A histidine on an exposed strand marked this site on a DUF551 domain-containing protein from Hyphomicrobiales. In the starting complex, a nanobody (VHH) met its ring with a tyrosine and two tryptophans, beside a stretch of hydrophobic target side chains.

Target: MWNPIASAPSGPNLQLAVFDQDGVHVLVFPCRKEPMGWKNAATGARVDVHPTHWRPWDPDKSDWDPMQNSH

Starting nanobody: EVQLVESGGGLVQAGGSLRLSCAASGSISSYLQMGWYRQAPGKQRVVVASISSEGNTGYSNSVKGRFTISRDNAKNTVYLQMNSLKPEDTAVYYCWLLSNSPSKYWGQGTQVTVSS

A model of the two together, with the target as the first chain:
Amino acid sequence: MWNPIASAPSGPNLQLAVFDQDGVHVLVFPCRKEPMGWKNAATGARVDVHPTHWRPWDPDKSDWDPMQNSH
Amino acid sequence: EVQLVESGGGLVQAGGSLRLSCAASGSISSYLQMGWYRQAPGKQRVVVASISSEGNTGYSNSVKGRFTISRDNAKNTVYLQMNSLKPEDTAVYYCWLLSNSPSKYWGQGTQVTVSS
């Protein structure tokens, strides 16, 4: 379900997450890869987080619930 | 630097409602997302609901349709309206804020106890 950030494609809208010791922190807005980082695809604003994982953006919000693990 | 102040927790019977509040203060000129996590005894802290600075929302499946996250832009405050509460909703609820320069901020937590 979640892919390592190193494999993130340029072009499509993505949902990003930060996995750390506090848990899975899912961003609830679409992001796009930029040469120097990430941007909010809905607003264009710079997103300066260190994401660890990505998946395709799904406008059906119920499908991006981090508690729905495929494992 | 950001401070998060939570309020609204307490004891409630199953089927009841509570409204949690989280007020953010300090230097919050740009934040990305706020939200609520909960931690039940012996379990991991898990996301409940999140809201972006522009108003996009997301919910865990366990609370979808029962909980509503909202924000008041003028007060830098987010709310969690919790309806149709169940005993399994019993947990410490933590407010959370993510900013650029990837700073994460946590509140101190507020206890919610749902009795049957």
């Amino acid at each position: 379900m979640w892919n390592p950030i190193a494999s993130a494609p340029s072009g499509p809208n993505l949902q990003l997450a930060v996995f750390d010791q506090d848990g899975v922190h899912v961003l609830v807005f679409p992001c796009r890869k930029e040469p120097m980082g990430w941007k909010n695809a809905a607003t264009g604003a710079r997103v300066d987080v260190h994401p660890t994982h990505w998946r395709p953006w799904d406008p059906d919000k119920s499908d991006w619930d981090p508690m729905q693990n495929s494992h | 630097e950001v401070q998060l102040v939570e309020s609204g927790g307490g004891l409630v019977q199953a089927g009841g409602s509570l409204r949690l509040s989280c007020a953010a203060s300090g230097s919050i000129s740009s934040y990305l997302q706020m939200g609520w996590y909960r931690q039940a005894p012996g379990k991991q802290r898990v996301v409940v609901a999140s809201i972006s600075s522009e108003g996009n929302t997301g919910y865990s499946n366990s609370v979808k349709g029962r909980f509503t996250i909202s924000r008041d832009n003028a007060k830098n405050t987010v709310y969690l309206q919790m309806n149709s509460l169940k005993p399994e909703d019993t947990a410490v609820y933590y407010c959370w804020l993510l900013s650029n320069s990837p700073s994460k901020y946590w509140g101190q937590g507020t206890q919610v106890t749902v009795s049957s």

All structures and outcomes here were computational predictions, and none was measured in a laboratory. Residues are numbered sequentially along each chain, without an antibody numbering scheme.

The histidine was the target's His25, enclosed by the binder's Tyr37, Trp96 and Trp106. The binder's CDR1 and CDR2 covered the neighbouring target segment from Val26 to Phe29, while CDR3 ran along the target loop from Arg46 to His50. Each variant was compared with the parent, the best design up to that point. Substituted residues always belonged to the binder, and their contact partners to the target.

The first variant was Q33N/E54I. Gln33 in CDR1 had hydrogen-bonded to the target backbone at Val26 and Val28 and lain against Leu27 and Val28, while Glu54 in CDR2 had hydrogen-bonded to Asn40 and touched Thr43. The variant scored far below the parent, and no reliable binding mode emerged. Asparagine keeps the amide but may have been too short to reach the backbone, and isoleucine has no side-chain group for hydrogen bonding.

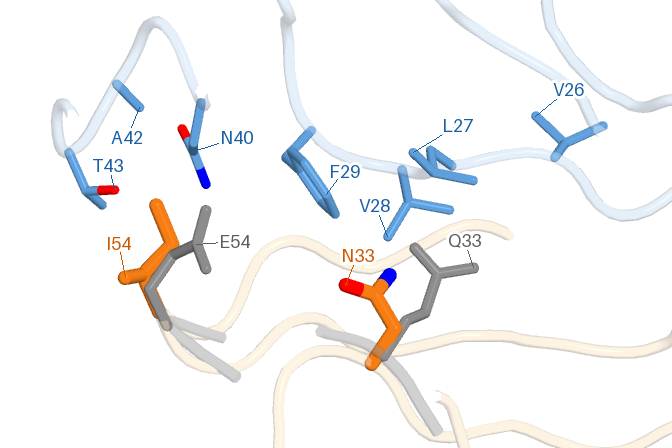
Q33N/E54I laid onto the parent's pose near target Val26 to Phe29, Asn40 and Thr43, with old side chains gray, new ones orange and target residues blue. Throughout, dashed lines are the polar contacts of just the one model drawn; the text counts only contacts that most of the models share.

G58W/N100K replaced Gly58 in CDR2, which had grazed Val28 and Trp64, and Asn100 in CDR3, which had rested on Asp48 and hydrogen-bonded to the backbone of Arg46 and Asp48. It was predicted to bind far more weakly, and could not be placed on the target with confidence. An indole in place of a hydrogen may have crowded the interface, or the long lysine may have fitted poorly against the loop.

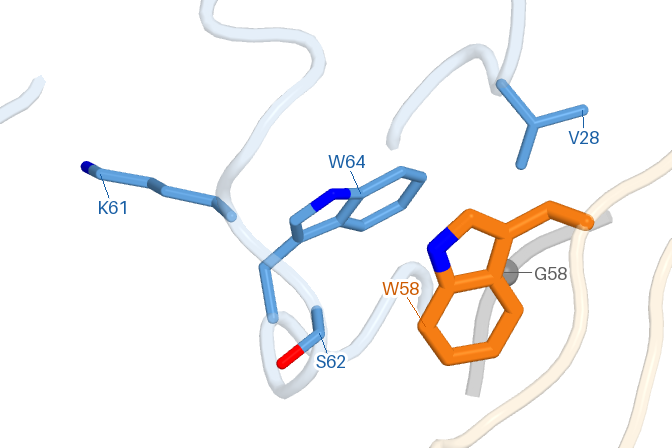
G58W beside target Val28, Lys61, Ser62 and Trp64.

In E54L/Y59W, the Asn40 partner Glu54 was replaced along with CDR2's Tyr59, which had only brushed Trp64. The pair was predicted to be deleterious. Leu54 still touched Thr43 but lost the hydrogen bond, a plausible cost. Trp59 formed a main-chain hydrogen bond with Trp64, an interaction that does not require an indole.

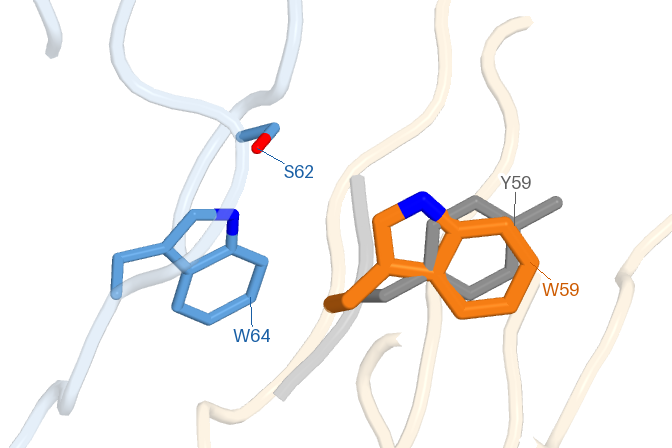
Y59W near target Ser62 and Trp64.

N56R/K104M exchanged Asn56 in CDR2, which had lain on Val28, and Lys104 in CDR3, which had formed a salt bridge with Asp20. This variant scored above the parent and took its place. Arg56 extended across Val28, Phe29 and Pro30, while Met104 settled against Val18 and His25. The binder's Pro102 also gained contact with Asp48, and its Ser50 left Val28. Both new side chains offered long, flexible stems to hydrophobic surface, which may have been worth more than an exposed ion pair, although their shares could not be separated.

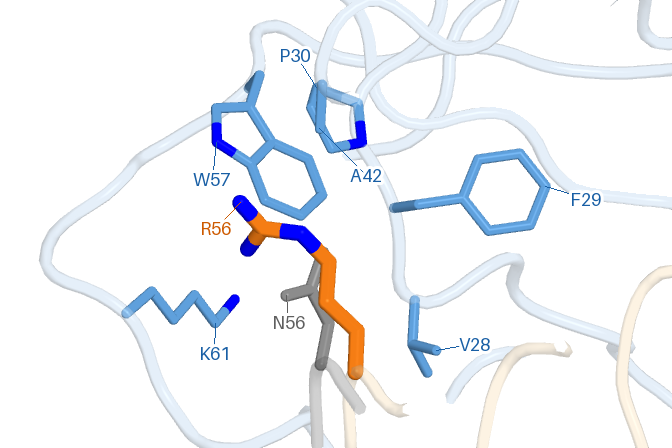
N56R with target Val28, Phe29, Pro30 and Trp57.

S52G/Y59H altered CDR2 at Ser52, which had rested on Phe29, and at Tyr59, whose main chain in this parent hydrogen-bonded to that of Trp64. Much weaker binding was predicted. Gly52 barely reached Val28, His59 made no persistent contact, and the binder's Arg56 traded Pro30 for Trp57. Glycine may have loosened the loop as well as uncovering Phe29.

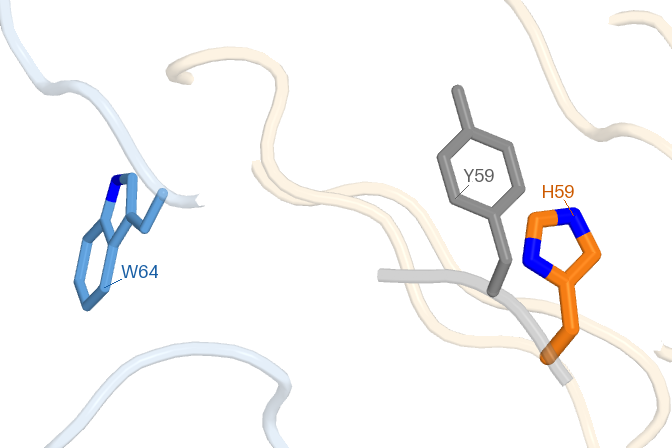
Y59H next to target Trp64.

Y59W/M104Y put larger rings in place of Tyr59, the main-chain partner of Trp64, and Met104, which had touched Val18 and His25. The result scored below the parent. Trp59 simply kept the existing hydrogen bond, while Tyr104 retained Val18 but lost His25. A rigid ring perhaps followed this surface less well than methionine did.

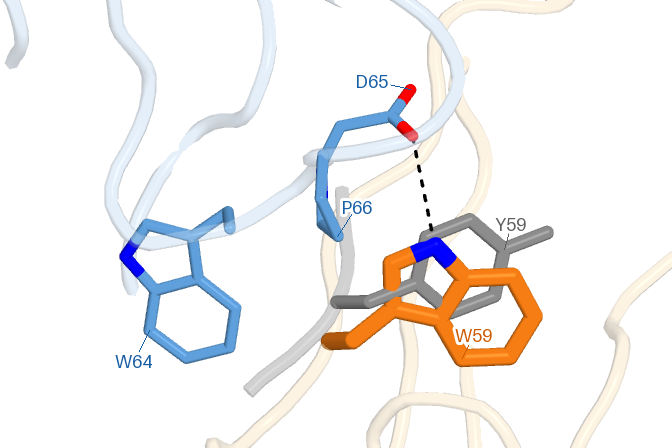
Y59W alongside target Trp64, Asp65 and Pro66.

S30G/G58L changed Ser30 in CDR1, which had no lasting target contact, and Gly58, which had lightly touched Val28, Ser62 and Trp64. The combination was predicted to be strongly deleterious. Gly30 remained out of contact, Leu58 leaned on Val28 and Asp63, and the binder's Pro102 lost Asp48. These contacts did not explain so large a drop; altered loop conformations were one possibility.

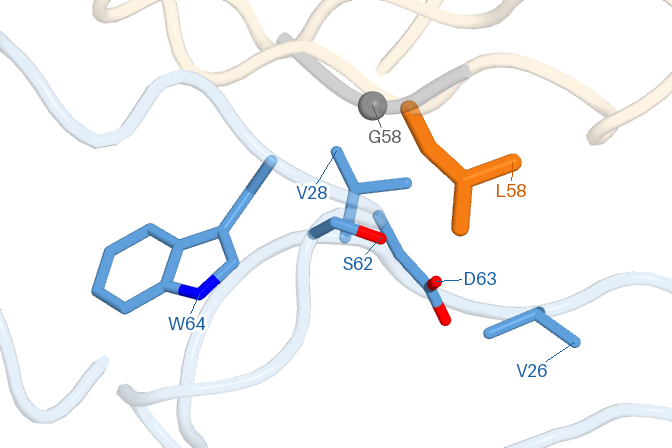
G58L among target Val28, Ser62, Asp63 and Trp64.

L32I/R56Y replaced Leu32 in CDR1, now resting on the target's Val47, and Arg56, which had spanned Val28, Phe29 and Pro30. It fell far below the parent. Ile32 touched Leu27, Phe29 and Val49 instead, and Tyr56 lay on Phe29 and Ala42. Elsewhere, the binder's Glu54 lost Thr43 and its Asn100 lost its hydrogen bonds to the target backbone. The branched and aromatic replacements seemed to have unsettled neighbouring parts of the interface.

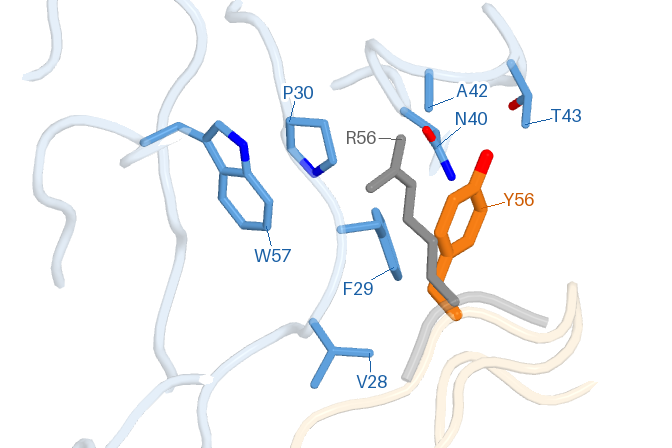
R56Y near target Val28, Phe29, Pro30 and Ala42.

Q33N/N100P changed two residues that had bonded to the target backbone, Gln33 at Val26 and Val28, and Asn100 at Arg46 and Asp48. Predicted binding was far weaker, with no dependable pose. The shorter amide was again a suspect, though proline could also have distorted CDR3 by restricting its main chain.

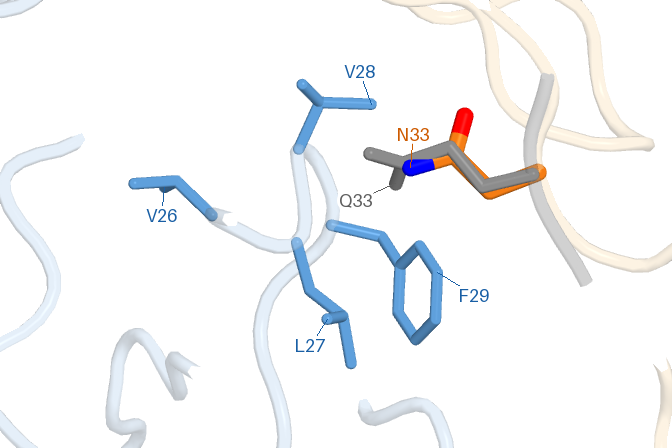
Q33N laid onto the parent's pose beside target Val26, Leu27, Val28 and Phe29.

G58L/M104K added a side chain at Gly58, which had skimmed Val28, Ser62 and Trp64, and restored lysine in place of Met104, the neighbour of Val18 and His25. The variant scored below the parent. Leu58 met Val28 and Trp64, while Lys104 regained the Asp20 salt bridge and touched His25 but not Val18. The binder's Ser101 gained a main-chain hydrogen bond to Asp48 as Pro102 lost that residue. The outcome was consistent with Val18 being a more useful partner than Asp20, but Leu58 may have contributed.

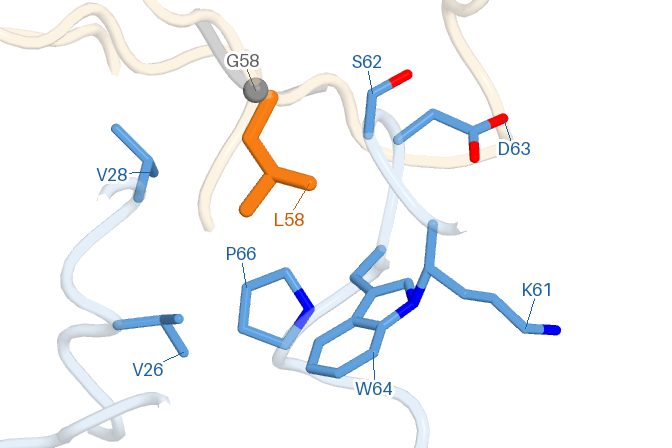
G58L with target Val26, Val28, Asp63 and Trp64.

Q33F/M104Q made the backbone-bonding Gln33 aromatic and made Met104, on Val18 and His25, polar. It was predicted to be highly deleterious, and its position on the target was uncertain. Phenylalanine could not have replaced the amide's hydrogen bonds to Val26 and Val28, and glutamine was probably a poorer match for Val18.

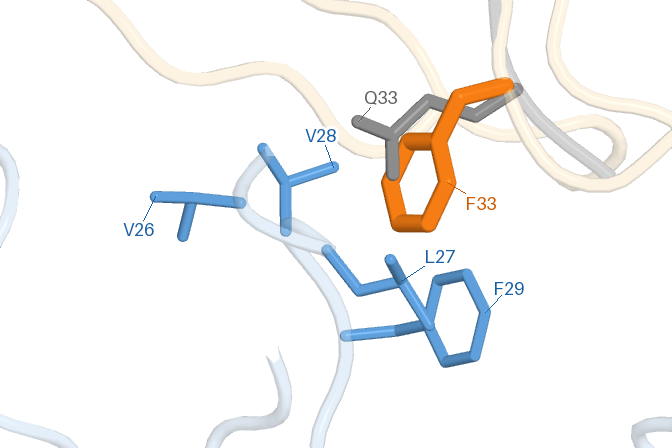
Q33F laid onto the parent's pose against target Val26 to Phe29.

S50I/N100R enlarged Ser50 in CDR2, which in this parent touched Trp64, and Asn100, the backbone partner of Arg46 and Asp48. The variant scored well below the parent, a large loss. Ile50 reached Val28, but Arg100 only grazed Arg46 and Asp48, forming no salt bridge. The binder's Gln33 lost its packing on Val28, and its Leu98 lost Leu27. Isoleucine, which branches close to the main chain, may have crowded Gln33, or arginine may have been too bulky for its place.

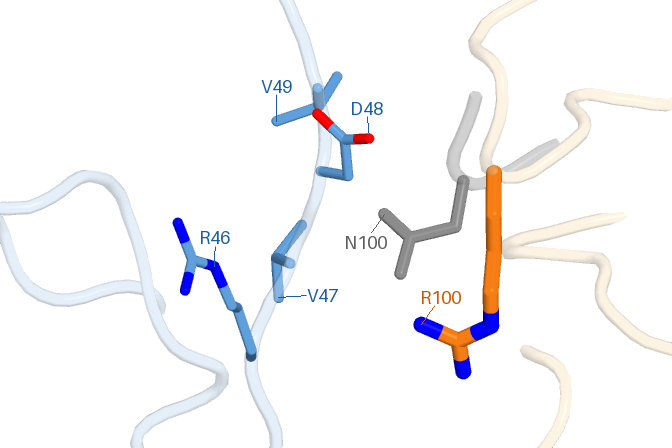
N100R beside target Arg46, Val47, Asp48 and Val49.

S50L/N100S revisited the same residues, Ser50 against Trp64 and Asn100 against the Arg46 and Asp48 backbone. It was predicted to bind more tightly and became the parent. Leu50 nestled among Val26, Val28 and Met67, and the binder's Lys64 gained a salt bridge with Asp65. Ser100 merely brushed Asp48, while the binder's Arg56 lost Pro30 and Leu98 lost Leu27. The hydrogen bonds of Asn100 were thus dispensable in this setting. Leucine's fit to the hydrophobic patch was the likelier source of the gain, although neither substitution was tried alone.

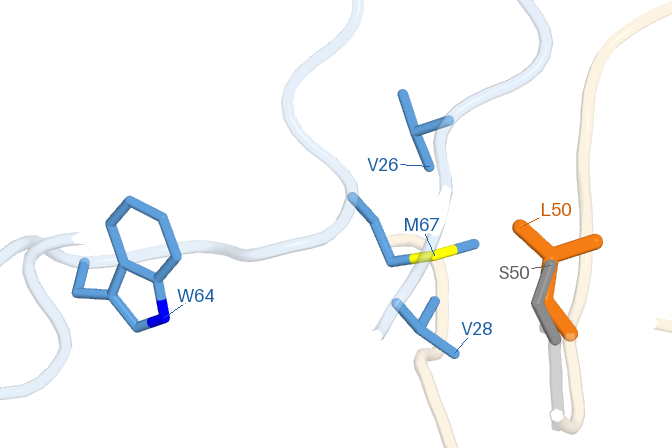
S50L among target Val26, Val28, Trp64 and Met67.

L32Q/E54A replaced Leu32, on the target's Val47, and Glu54, on Asn40 and Thr43. A large fall in predicted binding followed, together with a shift in pose. Gln32 touched Phe29 and hydrogen-bonded to Asn40 and the Arg46 backbone, whereas Ala54 scarcely reached Thr43. The binder's Val47 and Leu50 moved from Met67 toward Trp64, and its Arg56 left Val28. The new polar contacts apparently did not repay the disturbed hydrophobic packing and the loss of the glutamate.

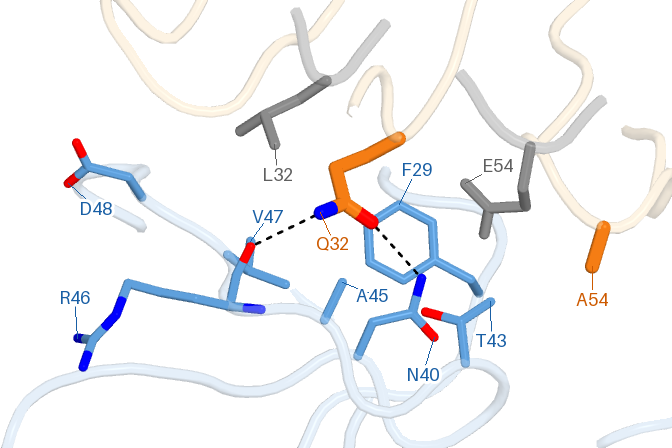
L32Q/E54A near target Phe29, Asn40, Thr43, Arg46 and Val47.

P102R/M104K placed positive charges in CDR3 at Pro102, which had lain on Asp48, Val49 and His50, and at Met104, on Val18 and His25. It scored far below the parent. Arg102 kept the proline's partners and added a salt bridge with Asp48, while Lys104 paired with Asp20 but left Val18 and His25. The binder's Trp106 lost its hydrogen bond to Asp22, though Arg56 regained Pro30. Exposed salt bridges compete with water, and these may not have offset the loss of methionine's packing and proline's rigidity.

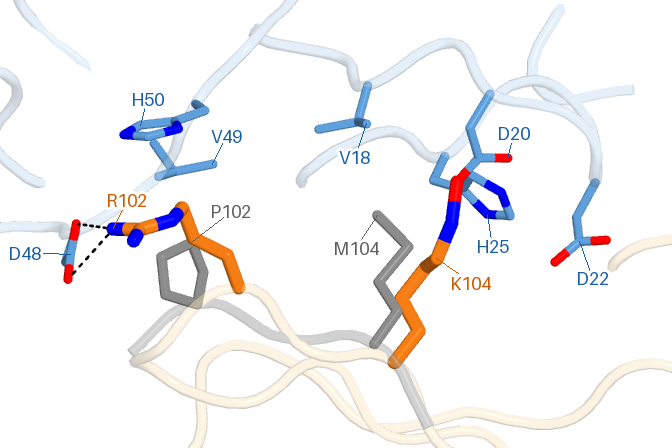
P102R/M104K with target Val18, Asp20, His25, Asp48, Val49 and His50.

Q33W/G58L added bulk at Gln33, bonded to the Val26 and Val28 backbone, and at Gly58, now just touching Val28 and Met67. The pair was predicted to be severely deleterious and yielded no trustworthy pose. Leu58 had been compatible with a defined pose in earlier variants, so suspicion fell mainly on the indole, which was unlikely to reproduce the amide's fit.

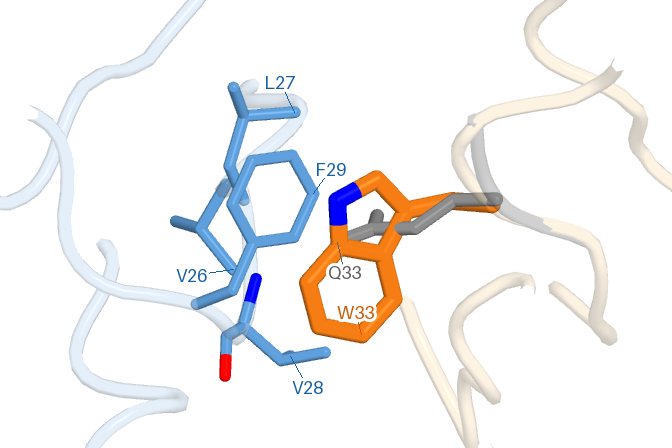
Q33W laid onto the parent's pose next to target Val26 to Phe29.

The best design overall carried S50L/N56R/N100S/K104M. It scored far above the starting nanobody, and its interface was predicted with confidence.

Final nanobody: EVQLVESGGGLVQAGGSLRLSCAASGSISSYLQMGWYRQAPGKQRVVVALISSEGRTGYSNSVKGRFTISRDNAKNTVYLQMNSLKPEDTAVYYCWLLSSSPSMYWGQGTQVTVSS

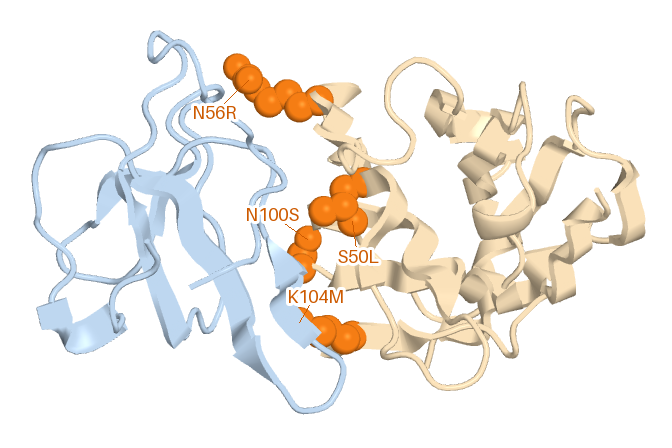
The final complex, with the target pale blue, the binder pale orange and the side chains that differ from the start as orange spheres.

For this target, the predictions favored a binder that combined a close polar fit to the backbone with supple hydrophobic packing. Gln33 bonded to the target's Val26 and Val28, and every variant that replaced it lost a well-defined pose, albeit always alongside a second substitution. The binder's Tyr37, Trp96 and Trp106 enclosed His25 in the final design but were never varied. Around this core, the favored side chains were leucine at 50 for the target's Val26, Val28 and Met67, a long arginine at 56 across Val28 and Phe29, and methionine at 104 for Val18 and His25. A small serine sufficed at 100.

The predictions also favored keeping the binder's Leu32 against the target's Val47, Ser52 against Phe29, Glu54 as a hydrogen-bond partner for Asn40, and Pro102 on the loop from Asp48 to His50. Judged from paired substitutions, the things to avoid were bulk at 58, other rings at 59, long basic residues or proline at 100, and salt bridges to the target's aspartates that came at the expense of hydrophobic contact.